Mutations in a minibinder against a 16S rRNA aminocarboxypropyltransferase

A helical methionine, set among lysines and approached by binder tryptophans, marked the site on the target, a 16S rRNA aminocarboxypropyltransferase from unclassified Thermoplasmatales (possibly a single domain of it). Nothing here was measured; all structures and effects were predicted.

Target sequence: MLDADDAIQKPRILFAYLGEDDPTKSTMLKLKRFGLAEKTGMKKISQTLSLTPFADVFVTPADSAIILERGISVIDGSWARIEGIRNLRMRFPRKLPLLVPANPVNFGKPGKLSSVEAIAAALYICGFRSSSTLVLSKFNWGMQFLKVNMEPLEEYSSCSSQEDVTKAESLFF

Starting binder, 67 residues: MTEEEKEKALEEAKRLFQMLWDGKGDDDDDDNEEYDRKQPERWKKFFELLDLFKKNGVEFDYDVVKI

Folding the sequences together gives this model.
């Protein structure tokens, strides 16, 4: 049961789980075990703000209203499987500007964020900083993600247009 | 692949995708654990069909489900 303070301005976090060989490595299944994310089907994912590397539109702070109204989601699966369904239509697809992952699998490889890092970055950019920090707190490397990306995240969170995001990205990458 | 094989594969992929689309997306329905247990195999079969389509130049139409 969430207390009353947690229910206010706390966006829903959803994911579709594609079924990987090792579910213990899924950051979203870990969040689900903590009650911080909901596993759901593709129909509901399509109606949320959906993070996908194949989107044409960057997340900006203007997306906060969509996230509050409908939730934010990610498709949790291998790169190959996510790419295999890249033509699947979503109502509000968004991509992230470049950031540096802190997870041990892709440490230091810009653009190779884990699902929780992607969710936390979008939440941070859209002003849901408590939610961003909370989901990252469940991972040993989670707070390092915010530390290494502090400057770009603050710059992205000040953007009001797609051009602003492109300019901000070029300052760091 | 023959036209008959293509047609059968597309019908099966459509069937699987509809199940994956409708699946465990409903928070208000019952115990989603049974659907969760079956979903990895449905995804596996669906991706096997997508790989087959890629190898044979066949396009899968995601508009078979309602948005």
């Amino acid at each position: 049961m969430l207390d009353a303070d947690d229910a206010i301005q706390k966006p829903r976090i959803l994911f579709a789980y594609l079924g990987e060989d090792d579910p213990t490595k899924s950051t979203m299944l870990k969040l689900k075990r903590f009650g911080l994310a909901e596993k759901t089907g593709m129909k509901k994912i399509s109606q949320t703000l959906s993070l996908t590397p194949f989107a044409d539109v960057f997340v900006t702070p203007a997306d906060s209203a969509i996230i509050l109204e409908r939730g934010i989601s990610v498709i949790d699966g291998s790169w190959a499987r996510i790419e295999g369904i890249r033509n699947l239509r979503m109502r509000f697809p968004r991509k992230l500007p470049l950031l540096v992952p802190a997870n041990p699998v892709n440490f230091g490889k810009p653009g190779k964020l884990s699902s929780v890092e992607a969710i936390a970055a979008a939440l941070y950019i859209c002003g849901f900083r408590s939610s961003s920090t909370l989901v990252l707190s469940k991972f040993n490397w989670g707070m390092q993600f915010l530390k290494v990306n502090m400057e770009p995240l603050e710059e992205y969170s000040s953007c009001s247009s797609q051009e602003d995001v492109t300019k901000a990205e070029s300052l760091f990458f | 692949m023959t036209e008959e094989e293509k047609e059968k594969a597309l019908e099966e992929a459509k069937r699987l995708f509809q199940m994956l689309w409708d699946g465990k997306g409903d928070d208000d329905d019952d115990d989603n654990e049974e659907y969760d247990r079956k979903q990895p195999e449905r995804w596996k079969k669906f991706f096997e069909l997508l790989d087959l389509f890629k190898k044979n130049g066949v396009e899968f139409d995601y508009d078979v489900v309602k948005i």

That methionine, target M42, initially lay against binder W21 and W43. Binder F17, F47 and Y62 covered nearby hydrophobic residues, while D36 and D63 paired with target K39 and R89. Each trial was compared with the parent sequence, meaning the best design up to that point.

The first trial, F46→Y in the binder's second helix, gave a predicted decrease in binding. F46 had only grazed target I85, and the variant could not be placed reliably. The added hydroxyl may have suited this nonpolar spot poorly.

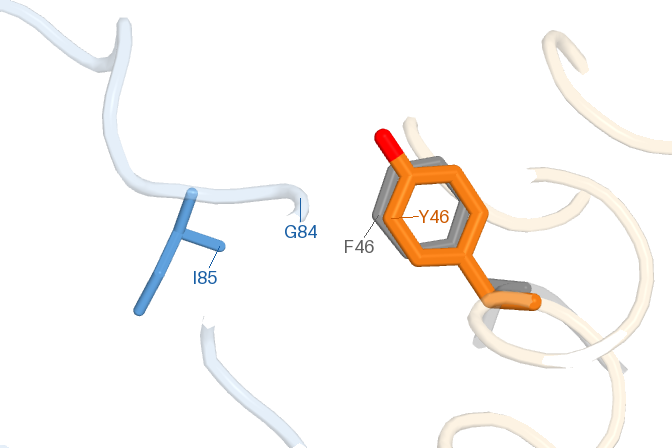
F46→Y near target G84 and I85, with the old side chain gray, the new one orange and target residues blue. Dashes in these pictures mark polar contacts in a single prediction; the discussion ignores those that don't recur across predictions.

The sequence containing L20→M, in the first helix, was predicted to bind more loosely. L20 had brushed target G41 and M42; with methionine, the complex became uncertain. Such light contact did not explain the loss, though branched leucine may have braced the binder better.

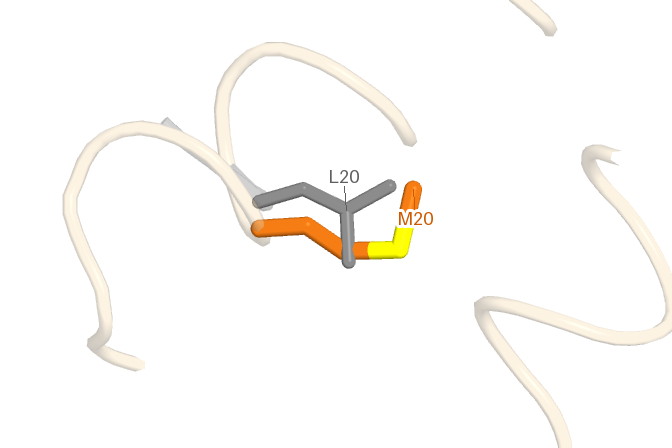
L20→M, with no target residue close enough to draw.

The loop variant D63→L was expected to bind more weakly than its parent. D63 had formed a salt bridge with target R89, and the variant had no dependable binding mode. Leucine cannot pair with arginine, which plausibly accounted for the decline.

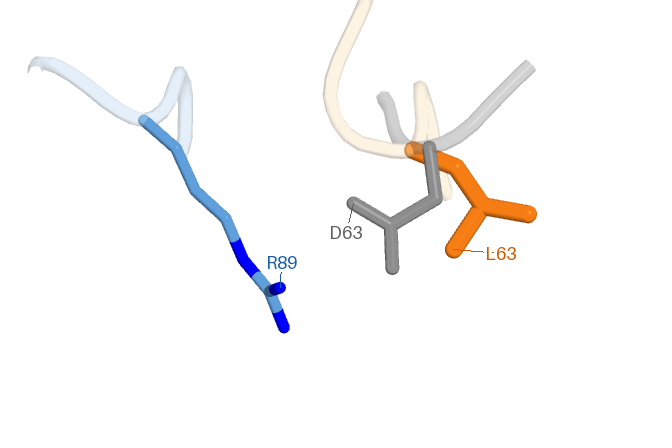
D63→L near target R89, with the variant laid onto the earlier design's pose.

Making D30→I and Q39→E together, both in the second helix, was predicted to improve binding. Position 30 made no lasting target contact before or after. Binder E39, unlike the glutamine, formed a salt bridge with target K39. Binder W21 also gained a backbone hydrogen bond with target M42, while binder D36 stopped packing against K39. The charge pair was an attractive explanation, but neither mutation was tested alone. Both were carried forward.

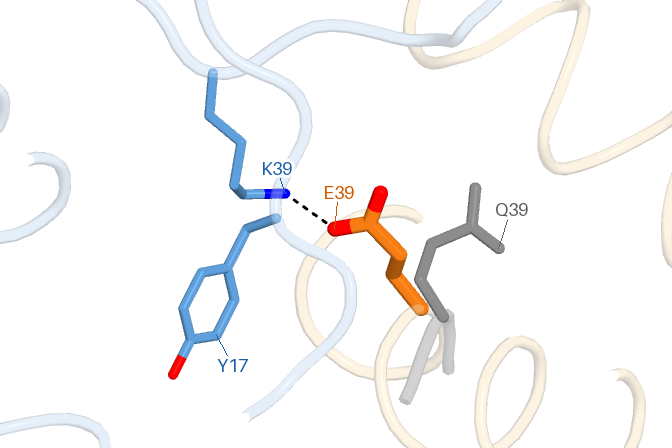
Q39→E near target Y17 and K39.

For I67→V, at the binder's C-terminus, computed binding was essentially unchanged. Isoleucine had rested against target R89, whereas valine only skimmed target K43, suggesting that the tail contributed little. I67 was retained.

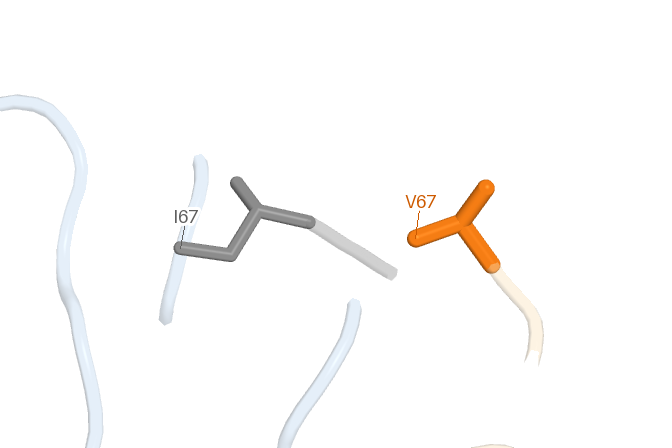
I67→V, with the old binder laid onto the new pose and no target residue close enough to draw.

The sequence containing E39→D and Y62→F bound about as tightly as its parent in the model. The shorter acid kept the salt bridge to target K39 and packed against it. In the binder's C-terminal loop, F62 stayed on target I85 and L88 but lacked tyrosine's hydrogen bond to the G84 backbone. Binder D36 gained a salt bridge with target K32, and binder K24 no longer lay near the like-charged K39. Opposing effects may have cancelled, and the pair was not adopted.

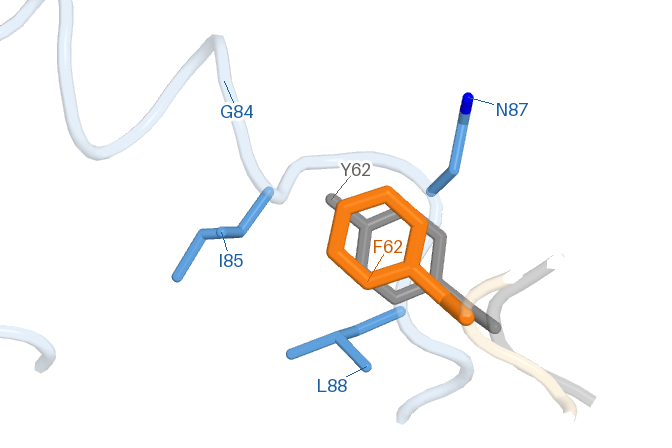
Y62→F near target G84, I85, N87 and L88.

The F47→Y variant, in the second helix, was expected to bind far more weakly. F47 had nestled against target L18, R81 and I85, and tyrosine left no credible complex. This largely hydrophobic patch probably offered neither room nor a partner for a hydroxyl.

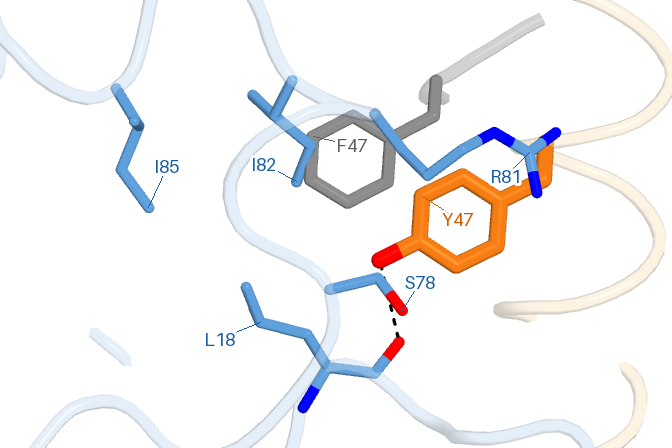
F47→Y near target L18, S78, R81, I82 and I85.

With W21→S in the first helix, binding was predicted to be severely compromised. W21 had spread over target M42, K43, S46 and L88, its backbone hydrogen-bonded to those of M42 and K43. The variant could not be positioned with confidence. Serine retains the backbone groups, so the missing ring was the likely cause.

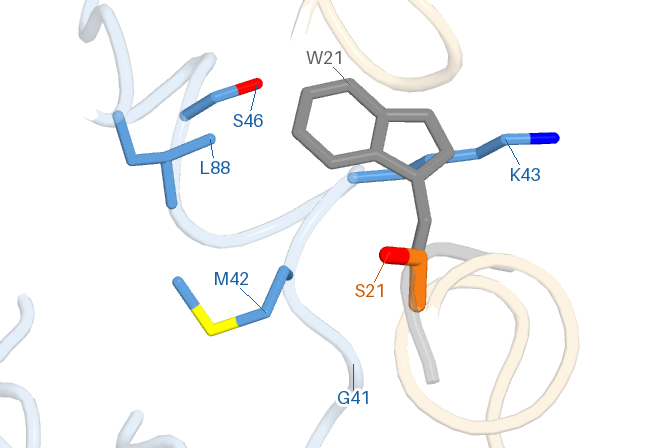
W21→S near target G41, M42, K43, S46 and L88.

For E39→I with L50→Y, both in the second helix, the computed change in binding was a large decrease. E39 had paired with target K39, and L50 had just reached target G84. The variant's placement was unresolved. Losing the charge, crowding the glycine with a ring, or both could have been responsible.

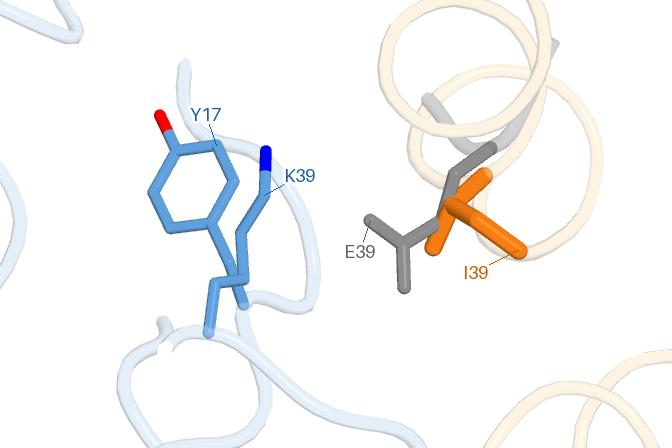
E39→I near target Y17 and K39.

The sequence containing F46→M was modelled as binding more loosely. The faint contact with target I85 disappeared, as did the close approach of binder K24 to target K39. Since tyrosine had also fared worse, the plain phenyl ring may have supported the binder's own packing; its target contact explained little.

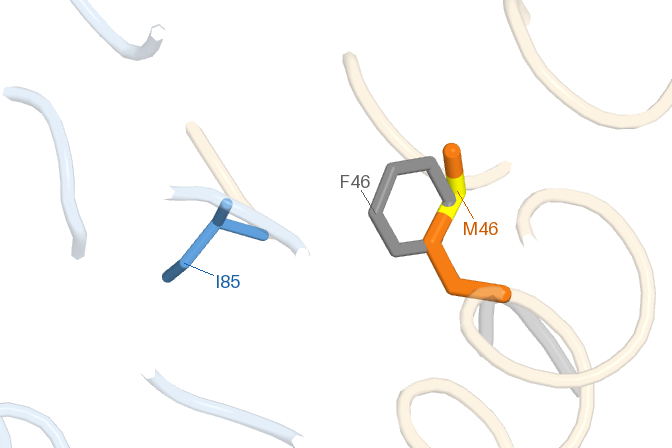
F46→M near target I85.

The W21→F variant was expected to bind much more weakly than its parent. Tryptophan's grip on target M42, K43, S46 and L88 gave way to an uncertain complex. Together with the serine result, this suggested that the position needed the breadth of the indole, and that aromatic character alone was insufficient.

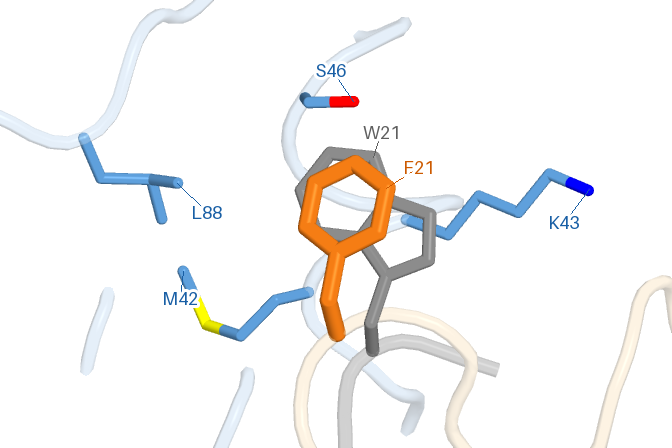
W21→F near target M42, K43, S46 and L88.

Made alone, Y62→F was predicted to improve binding. The hydrogen bond to the target G84 backbone went, but the ring packed against N87 as well as I85 and L88. The repulsive approach of binder K24 to target K39 also vanished. Nonpolar packing apparently mattered more here than the hydroxyl, and E39→D had probably masked the benefit earlier. F62 joined the parent sequence.

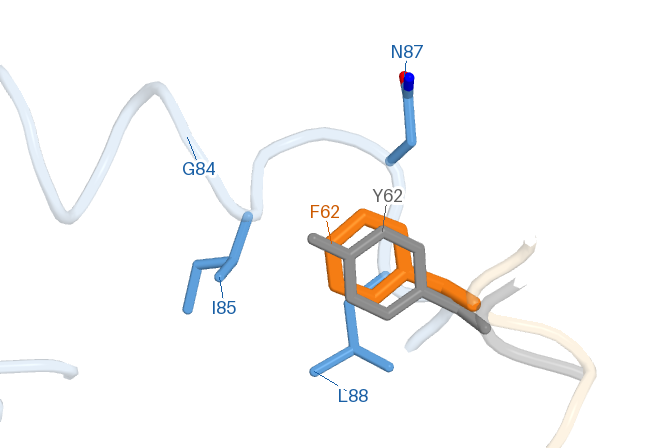
Y62→F near target G84, I85, N87 and L88.

For I67→M, there was no appreciable change in predicted binding. Isoleucine had lain against target R89 and M90; methionine merely brushed target K43, and binder K24 again neared target K39. The terminus seemed tolerant, and the parent sequence was kept.

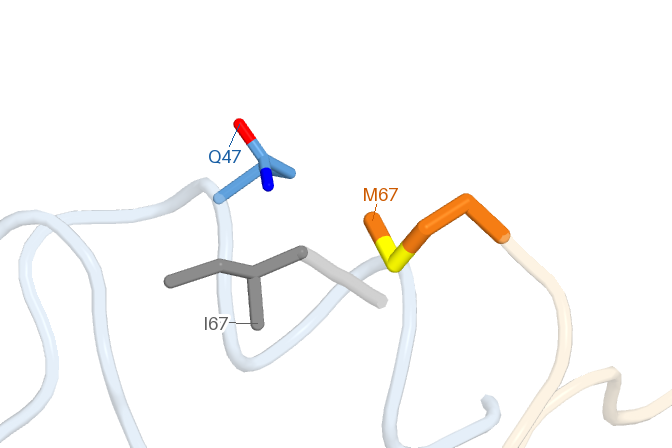
I67→M near target Q47, with the old binder laid onto the new pose.

The sequence containing K24→P, in the loop after the first helix, was predicted to bind more tightly. Lysine had made no persistent contact, whereas proline packed against target T40, although binder I67 lost touch with target R89. Proline may have stiffened the loop while removing a positive charge from a lysine-rich neighbourhood. It was carried forward.

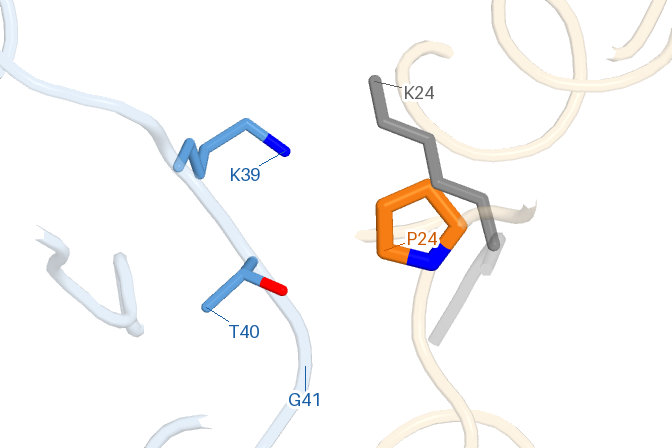
K24→P near target K39, T40 and G41.

A variant combining D29→S and V64→F, both in loops, with R42→H in the second helix was expected to bind more tightly. None of these positions contacted the target consistently, before or after. Elsewhere, binder F17 gained packing against target M42 and I67 regained R89, while F62 left N87. The effect was presumably indirect and could not be assigned to any one mutation. All three entered the parent sequence.

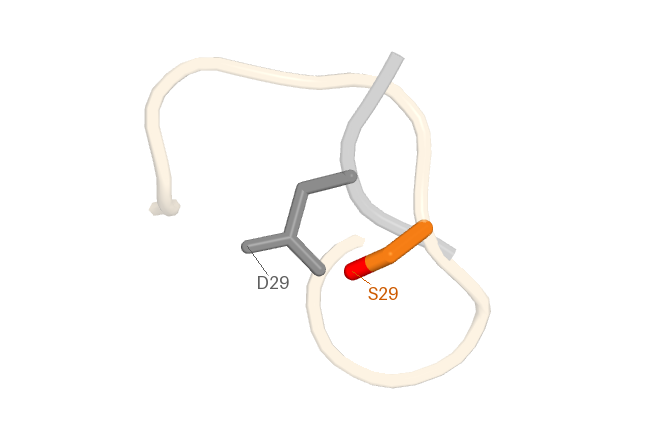
D29→S, with no target residue close enough to draw.

In this background, I67→V was predicted to leave binding largely unaffected. Valine kept isoleucine's contacts with target R89 and M90 and added R91. Again the tail's contacts appeared to matter little, and I67 stayed.

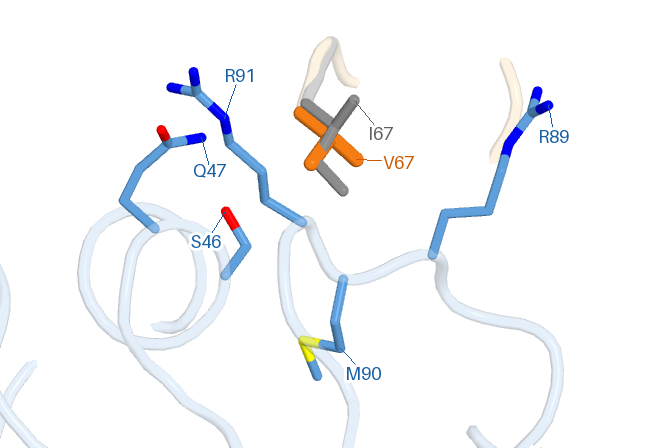
I67→V near target S46, Q47, R89, M90 and R91.

For F17→S, in the first helix, the predicted change in binding was a steep decrease. F17 had packed against target M42 and L88, while serine held no contact. Binder W21 lost L88 and F62 lost both I85 and L88, as binder F64 came to lie on M42 and I85. The F17 ring thus seemed to organize the surrounding hydrophobic cluster, and it was retained.

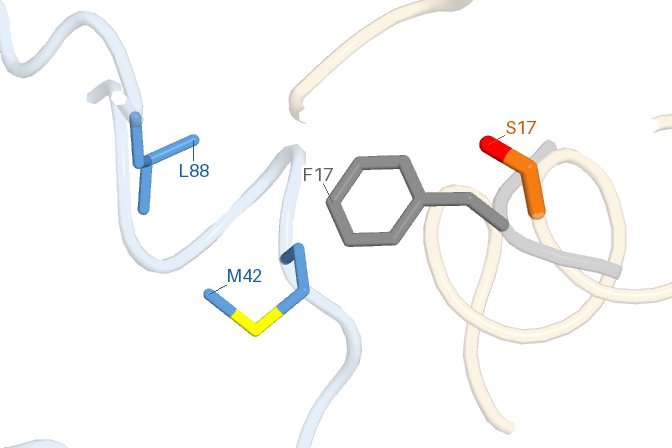
F17→S near target M42 and L88.

The best design overall carried K24→P, D29→S, D30→I, Q39→E, R42→H, Y62→F and V64→F. Its interface was modelled with confidence, and its predicted binding far exceeded that of the starting binder.

Final sequence: MTEEEKEKALEEAKRLFQMLWDGPGDDDSIDNEEYDRKEPEHWKKFFELLDLFKKNGVEFDFDFVKI

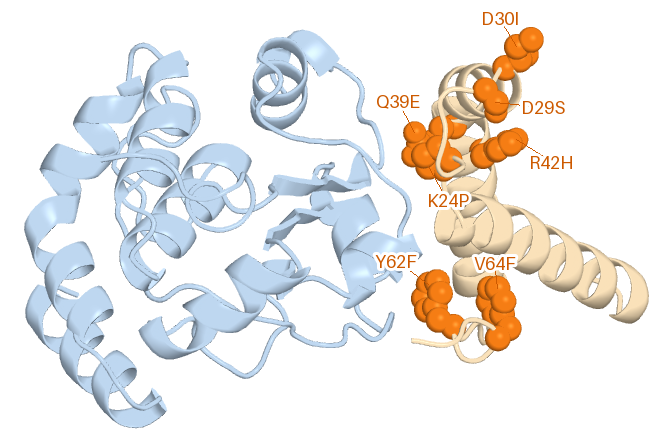
The final complex, with the target pale blue, the binder pale orange and side chains that differ from the start as orange spheres.

The predictions favored an aromatic core over target L18, M42, I85 and L88: tryptophan at binder position 21 and phenylalanine at 17, 47 and 62. Binder W43 also covered L18 and M42 but was never varied. Around this core, they favored proline at binder position 24 against target T40, aspartate at 63 and, less certainly, an acid at 39 facing target K39. Binder L20 and F46 were best kept despite their light contacts, whereas position 67 accepted isoleucine, valine or methionine. The changes to avoid were smaller side chains at 17 or 21, hydroxyls on the rings at 46, 47 or 62, and isoleucine at 39 combined with tyrosine at 50.